Side-chain changes in a minibinder against a lipoyl-binding domain-containing protein

The target is a lipoyl-binding domain-containing protein from Anaerolineales, possibly just one domain of it: MIWLNGRTHQYERVLPRGGGAASLDVSLSATIPAVVADILVNVGDQVQDGDKLILLESMKMVIPIQAPYSGTVSAINCQKGESVQAGTPLIELDET

The starting design is a minibinder of 64 residues: SSRLRLLLAVYWNRIEQLEKVLEKVEKRIKETGDEEAKKFYKEVEAFYAENMKAYLEVAAAARS

In silico complex, binder last:
């Protein structure tokens, strides 16, 4: 069971802080191939560790994408009804 | 660094979710033999392995 560490390990350079805070943005990605069933937050919302942010649906299962830490939603890169692949970036969360 | 800590949190959160998905799909395969579920399981398992490898690499980098 071997898979190349493709683009998930591209942490070689940290951009300057300020307007370039994207270097601190950690995208929350789809865990499975799925359809986006619901988006439970908006850009600018403050969320807590464990909060459900997006619901994915696949194989008659509903799989929540949950916040791995407390933060502010800085971007939403998907829309309800969209088909996504495992690893597709869905939402960015800035730690607060 | 705090960025490495955040990456570890993201990967671990994803790994935990993938383990739950694998468990649910495995149960369906055992109960029904659904061929679509078997194909889906292999896809999720491959992604789980990728993320576990990435997690371990980030964790090693954080210790160096």
């Amino acid at each position: 069971m071997i898979w190349l560490n493709g683009r998930t390990h591209q942490y070689e350079r940290v951009l300057p802080r300020g307007g370039g805070a994207a270097s601190l943005d950690v995208s929350l990605s789809a865990t499975i191939p799925a359809v986006v069933a619901d988006i439970l937050v908006n850009v600018g919302d403050q969320v807590q560790d464990g909060d459900k942010l997006i619901l994915l649906e696949s194989m008659k299962m509903v799989i929540p994408i949950q916040a791995p830490y407390s933060g502010t939603v800085s971007a939403i890169n998907c829309q309800k009804g969209e088909s996504v692949q495992a690893g597709t970036p869905l939402i960015e969360l800035d730690e607060t | 660094s705090s960025r490495l800590r955040l990456l570890l949190a993201v990967y671990w959160n994803r790994i935990e979710q993938l383990e739950k998905v694998l468990e649910k799909v495995e149960k369906r395969i055992k109960e029904t033999g659904d061929e679509e579920a078997k194909k889906f399981y292999k896809e999720v398992e491959a992604f789980y392995a990728e993320n576990m490898k990435a997690y371990l690499e980030v964790a090693a980098a954080a210790r160096s």

The binder has two helices. The first runs along the site: Leu6 meets target Tyr69 and Glu95, Val10 meets target Val26 and Leu28, and Gln17 and Leu18 lie against target Thr31. Further along, Val21 reaches target Ile32 and Ile63, while Lys24 and Val25 touch target Met61. Gln17 and Arg28 hydrogen-bond to the backbone of target Pro64 and Met59, respectively. The second helix brings Phe40 against the patch around target Ile32 and Met59, and Phe47 against target Thr31, Ala86 and Gly87. The site is thus a largely nonpolar surface of loops and strands, with backbone groups available for hydrogen bonding.

All structures and binding outcomes here are computed, and none comes from experiment. Each design is made from the best one so far, called the reference, and compared with it. Residues belong to the binder unless marked as the target's.

1. The change p.Val44Ile enlarges a second-helix residue that rests against target Ile32. Predicted binding is about the same, so the starting design remains the reference. Isoleucine keeps that contact, and the binder shifts so that Phe40 also reaches target Pro33. There seems to be room for the extra carbon but little reward for it.

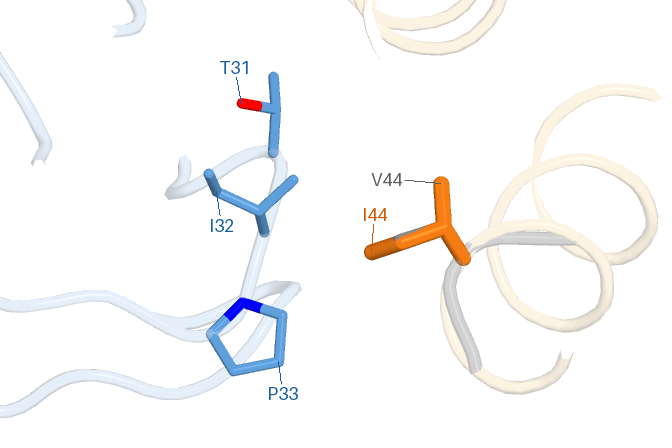
Close-up of p.Val44Ile with the old binder laid onto the new pose, showing the old side chain in gray, the new one in orange and target Thr31, Ile32 and Pro33 in blue. These views use one predicted model apiece and draw its polar contacts as dashes; only those that persist from model to model count as bonds in the text.

2. In the first helix, p.Leu18Arg puts a charged side chain where leucine touches target Thr31. Predicted binding is far weaker, and the change is dropped. The binder cannot be placed reliably on the target, so its new contacts are unknown. A plausible cause is that arginine is too long and too polar for a space that suits leucine.

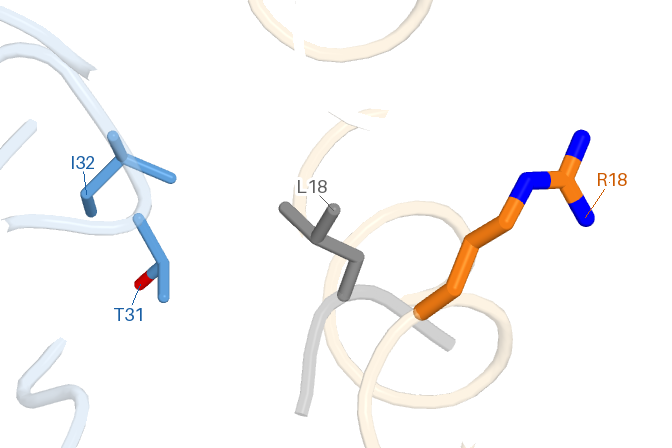
The change p.Leu18Arg, with target Thr31 and Ile32.

3. Ala9, in the first helix, only grazes target Pro68 and Tyr69, and p.Ala9Leu extends its reach. Predicted affinity is essentially unchanged, and alanine stays. Leucine settles against target Tyr69 as the binder moves, which shows that a new contact need not bring a predicted gain.

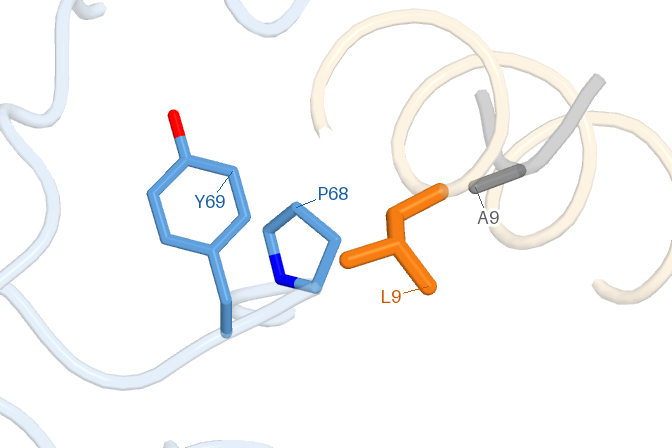
The change p.Ala9Leu beside target Pro68 and Tyr69.

4. With p.Val25Leu, a first-helix residue touching target Met61 grows longer. This is predicted to boost binding, and the design becomes the reference. Leu25 still meets that methionine, but the pose adjusts: Arg14 gains target Thr31, Phe40 exchanges target Ser58 and Met61 for Pro33, and Phe47 moves from target Thr31 to Ile32. Leucine may fit the flexible, nonpolar methionine better, and it generally favors a helix more than valine does.

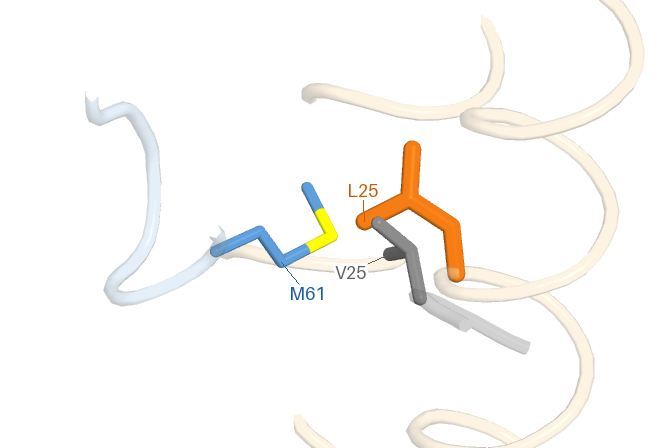
The change p.Val25Leu next to target Met61.

5. At the binder's amino terminus, p.Ser1Ala alters a residue with no lasting hold on the target. Predicted affinity is lower, so serine is kept. Alanine makes no stable contact either, and the interface does not explain the loss. One possibility is that the serine hydroxyl helps cap the start of the first helix.

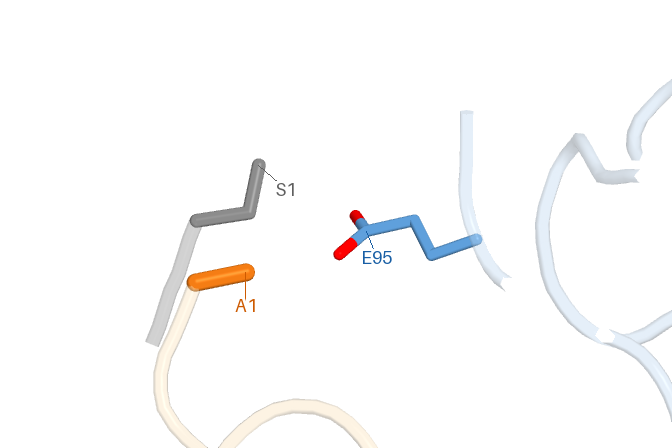
The change p.Ser1Ala, drawn with target Glu95.

6. This design pairs p.Arg14Asn with p.Lys24Met, both in the first helix. Arg14 lies against target Thr31, while Lys24 touches target Met61 and hydrogen-bonds to the backbone of target Val62. Predicted binding is far stronger, and both changes pass into the new reference. Asn14 and Met24 keep the contacts with target Thr31 and Met61, though the backbone bond goes and Val21 leaves target Ile32 as the pose shifts. Compact asparagine may suit the threonine, and methionine offers its partner an uncharged, nonpolar surface. Neither change is tested alone, so the credit cannot be divided.

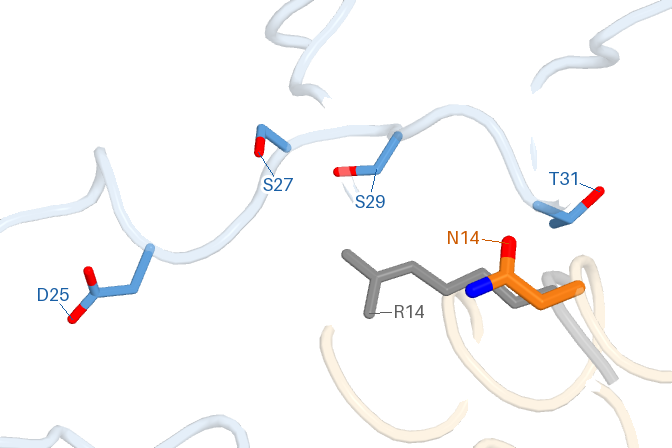
The change p.Arg14Asn, with target Asp25, Ser27, Ser29 and Thr31.

7. Here p.Asn14Leu replaces the amide next to target Thr31, and p.Ala61Glu adds a charge late in the second helix, where alanine brushes target His9 and Arg13. Together they are predicted to diminish binding greatly, and neither is kept. Leu14 still touches target Thr31, whereas Glu61 has no consistent partner. Val21 regains target Ile32, but Gln17 loses its hydrogen bond to target Thr31 and Phe47 leaves target Ile32 and Pro33. Leucine may disturb the polar arrangement around the threonine, although the glutamate could also be responsible.

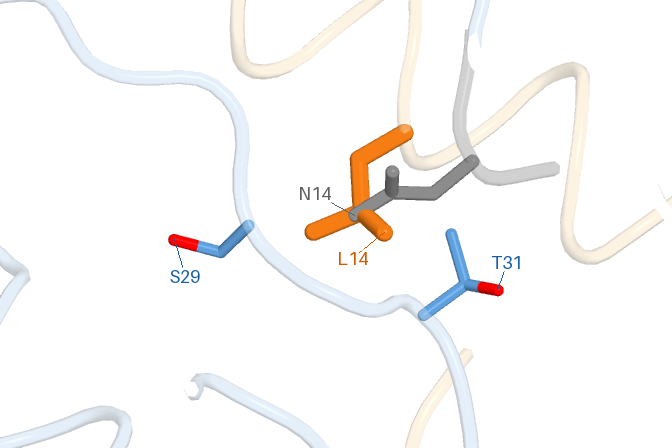
The change p.Asn14Leu near target Ser29 and Thr31.

8. On its own, p.Asn14His puts a ring in place of the amide that touches target Thr31. Predicted binding is weaker, and Asn14 stays. Histidine contacts target Ser29 and Thr31 and hydrogen-bonds to the serine's backbone. In the shifted pose, Ala9 meets target Tyr69, Gln17 meets target Ile65, and Lys20 bonds to target Gln66. However, Gln17 loses its bond to the backbone of target Pro64. The larger ring may displace the helix at a cost that the added contacts cannot repay.

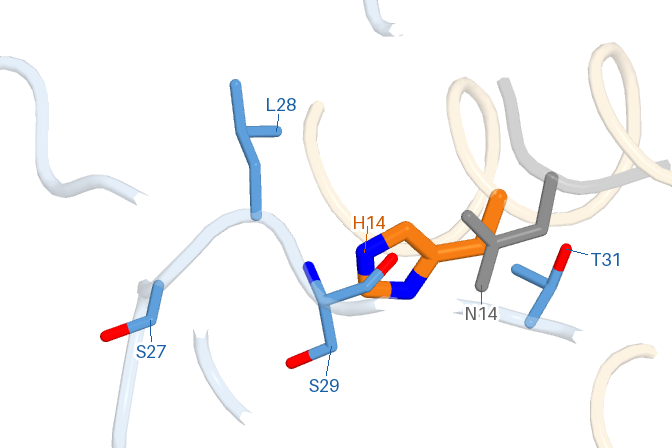
The change p.Asn14His, with target Ser27, Leu28, Ser29 and Thr31.

9. The change p.Leu18Phe swaps the leucine against target Thr31 for an aromatic residue. Predicted affinity is much lower, and the reference stands. Phenylalanine still touches the threonine and the binder shifts, but no lost contact explains the drop. Taken with design 2, this suggests that the position depends on leucine's size and shape as well as its nonpolar character.

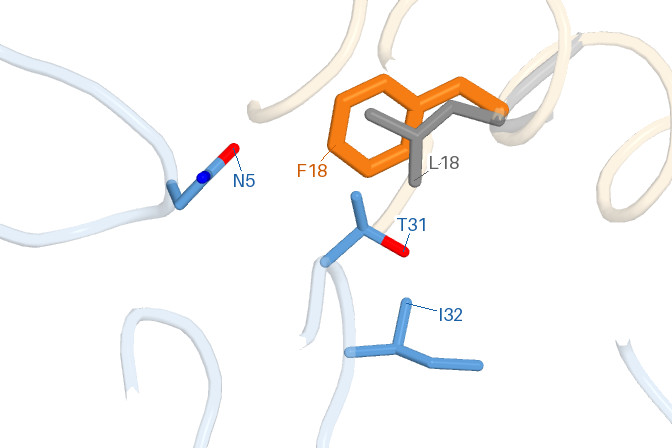
The change p.Leu18Phe, shown with target Asn5, Thr31 and Ile32.

10. In the second helix, p.Phe47Asn removes a ring that lies against target Ile32, Pro33 and Ala86. Predicted binding hardly moves, and the reference keeps Phe47. Asparagine instead hydrogen-bonds to the backbone of target Thr31. With the pose adjusted, Glu43 reaches target Pro33 and Gln17 no longer nestles against target Thr31. The new interactions may roughly offset the loss of the ring.

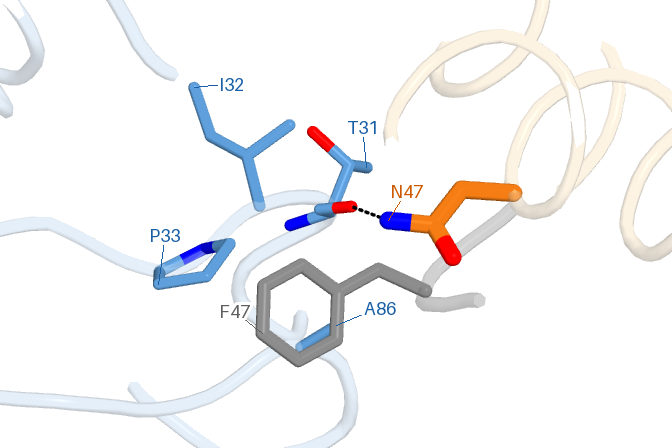
The change p.Phe47Asn among target Thr31, Ile32, Pro33 and Ala86.

11. The change p.Glu57Ala removes a charge from a second-helix position with no persistent target contact. Predicted affinity stays level, and the change is not adopted. The pose shifts, but alanine also finds no partner, so this side chain probably matters little to the interface.

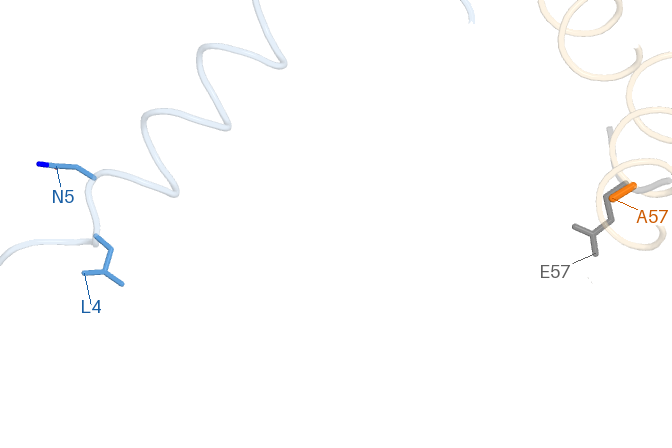
The change p.Glu57Ala, with target Leu4 and Asn5.

12. Now p.Glu57Ala comes with p.Ser64Gln at the carboxyl terminus; neither original residue engages the target steadily. The pair leaves predicted binding about where it was, and the reference holds. Neither replacement forms a lasting contact, consistent with both positions lying outside the working interface.

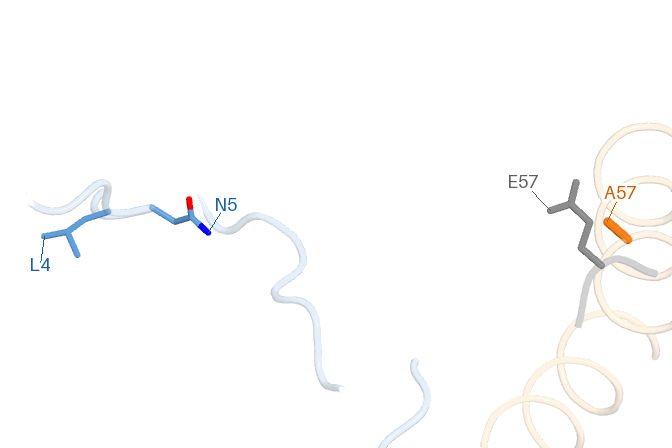
The change p.Glu57Ala in the paired design, with target Leu4 and Asn5.

13. This design combines p.Gln17Phe with p.Leu25Val. Gln17 touches target Thr31 and Ile63 and hydrogen-bonds to that threonine and the backbone of target Pro64; Leu25 rests on target Met61. Predicted binding is weaker, and both changes are discarded. Phe17 spreads over target Ile32, Ile63, Pro64 and Ile65 without those hydrogen bonds, and Val25 retains target Met61. As the binder shifts, Met24 gains target Ile63 and Phe40 loses target Pro33. Losing the amide may be costly, but undoing the change from design 4 could also explain the result.

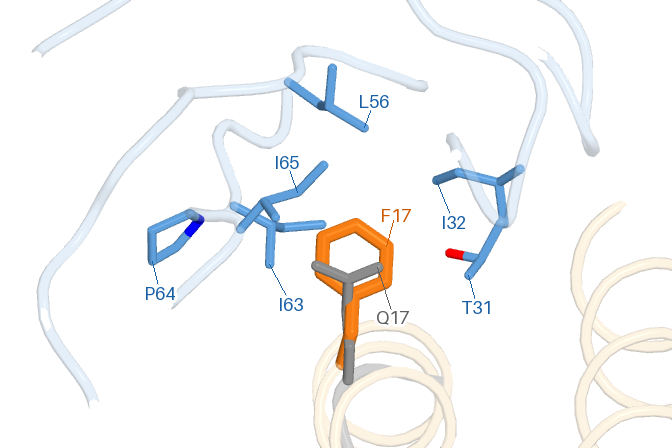
The change p.Gln17Phe, with target Thr31, Ile32, Leu56, Ile63, Pro64 and Ile65.

14. Within the second helix, p.Val44Pro replaces a valine that now only skims target Ile32. The change is predicted to diminish binding sharply, so valine remains. Proline does contact that isoleucine, as does Val21, and Glu43 meets target Pro33, but Phe47 slides from target Ile32 and Pro33 to Thr31. Proline lacks the backbone amide hydrogen needed for helical hydrogen bonding, so it probably distorts the helix where isoleucine does not.

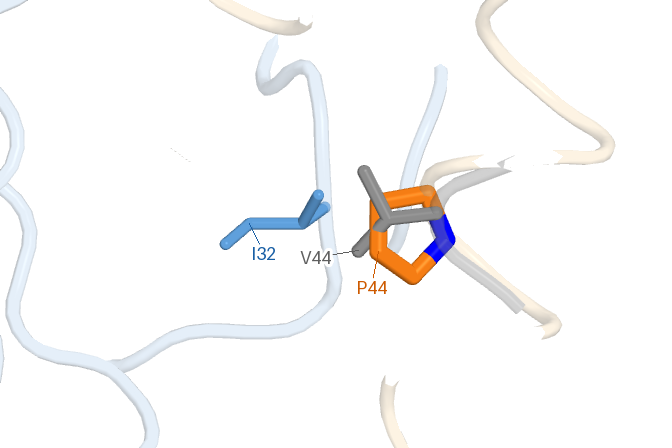
The change p.Val44Pro and target Ile32, with the old binder laid onto the new pose.

15. Next, p.Phe47Gln replaces the ring against target Ile32, Pro33 and Ala86, while p.Lys53Arg alters a second-helix residue with no regular target partner. Predicted affinity is similar, and neither change is carried forward. Gln47 keeps target Ala86, and Arg53 remains unengaged. Val21 gains target Ile32, Glu43 gains target Pro33, Phe40 trades that proline for target Ser58, and Gln17 loses its packing against target Thr31. As in design 10, nearby residues seem to compensate for the missing ring.

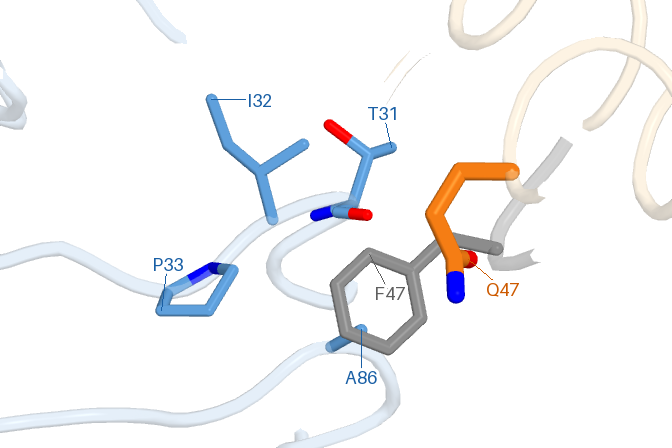
The change p.Phe47Gln, with target Thr31, Ile32, Pro33 and Ala86.

16. The change p.Ala61Arg introduces a positive charge where alanine lightly contacts target His9 and Arg13. There is no appreciable difference in predicted binding, and Ala61 stays. Arginine makes no sustained target contact. This tolerance hints that Leu14 is the greater problem in design 7, though arginine cannot stand in for the oppositely charged glutamate.

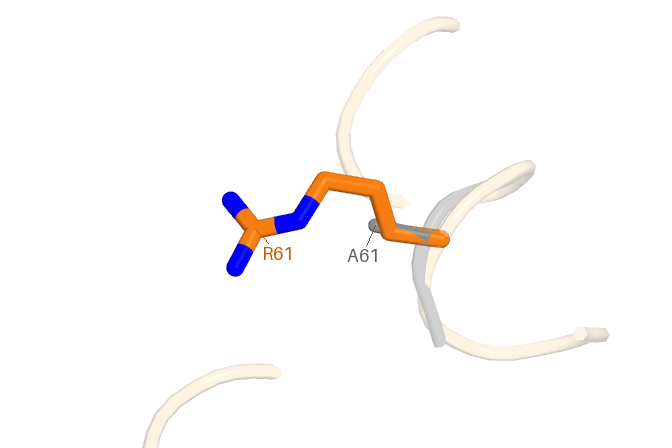
The change p.Ala61Arg, with the old binder laid onto the new pose and no target residue near enough to draw.

17. Here p.Ala9Phe enlarges the residue that grazes target Pro68 and Tyr69, and p.Phe40Asp replaces the ring touching target Ile32, Pro33, Met59 and Met61. Predicted affinity is roughly unchanged, so the reference is retained. Phe9 lies against target Tyr69, and Asp40 keeps only target Met59. In the altered pose, Val21 reaches target Met61 and Val44 reaches target Met59, while Gln17 loses its packing against target Thr31. A gain at one position may balance a loss at the other, or both effects may be small.

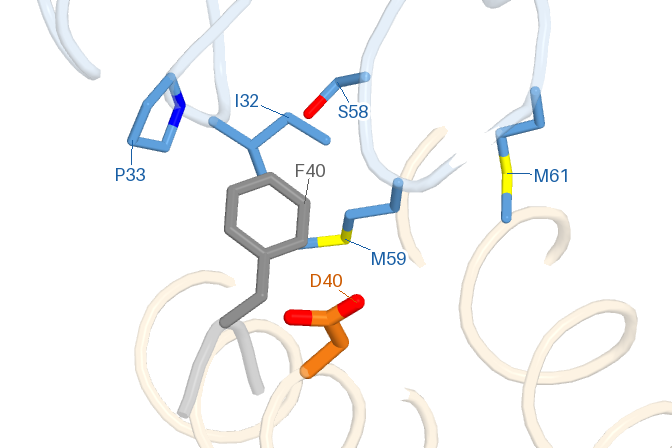
The change p.Phe40Asp, with target Ile32, Pro33, Ser58, Met59 and Met61.

18. The change p.Leu25Arg replaces the leucine on target Met61, and p.Ala37Gly trims a second-helix residue in faint contact with target Met59. Predicted binding is far weaker, and neither is kept. No dependable pose emerges from which to read contacts. A charge may be poorly tolerated against methionine, and glycine may loosen the helix, but these effects cannot be separated.

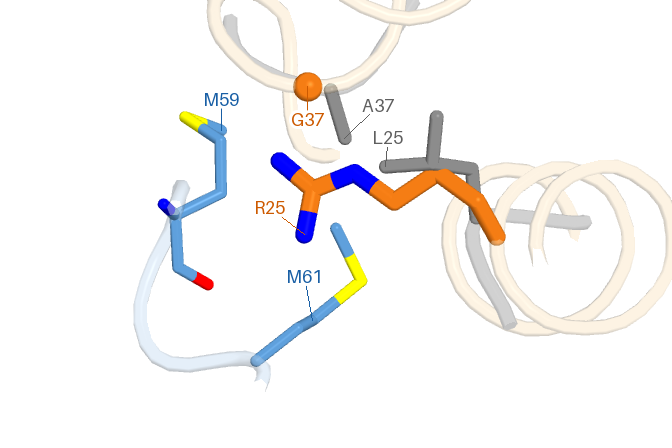
The changes p.Leu25Arg and p.Ala37Gly, with target Met59 and Met61 and the variant laid onto the earlier design's pose.

The best overall is design 6, which carries p.Arg14Asn, p.Lys24Met and p.Val25Leu and has far stronger predicted binding than the start: SSRLRLLLAVYWNNIEQLEKVLEMLEKRIKETGDEEAKKFYKEVEAFYAENMKAYLEVAAAARS

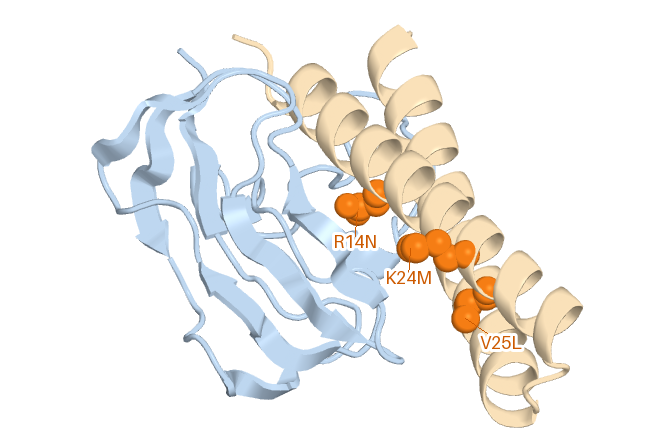
The whole final complex, with the target in pale blue, the binder in pale orange and the side chains that differ from the start as orange spheres.

The predictions favor a binder whose first helix presents nonpolar side chains to target Met61 and amides to the region of target Thr31. Position 25 does better with leucine than with valine. Methionine at 24 and asparagine at 14 are favored as a pair, and asparagine outperforms histidine. Position 18 prefers leucine to both alternatives tried. Gln17 links target Thr31 and the backbone of target Pro64 through hydrogen bonds and appears worth keeping, though it is never changed alone.

The confidently modelled final interface also includes positions that go untested. Leu6, Val10 and Val21 supply nonpolar contacts, Arg5 forms a salt bridge with target Glu95, and Asn13 and Arg28 bond to the backbone of target Gln66 and Met59, respectively. On the second helix, Phe40 and Phe47 cover target Ile32 and Pro33 but seem more replaceable: position 47 accepts an amide, and position 40 accepts aspartate, at least alongside Phe9.

The predictions argue against arginine or an aromatic ring at 18, proline at 44 and alanine at 1, and against the pairs Leu14 with Glu61, Phe17 with Val25, and Arg25 with Gly37. Extra bulk at 9 and changes near the carboxyl terminus bring no evident benefit. Overall, they favor intact helices and well-fitted side chains around target Thr31 and Met61 over simply adding contacts.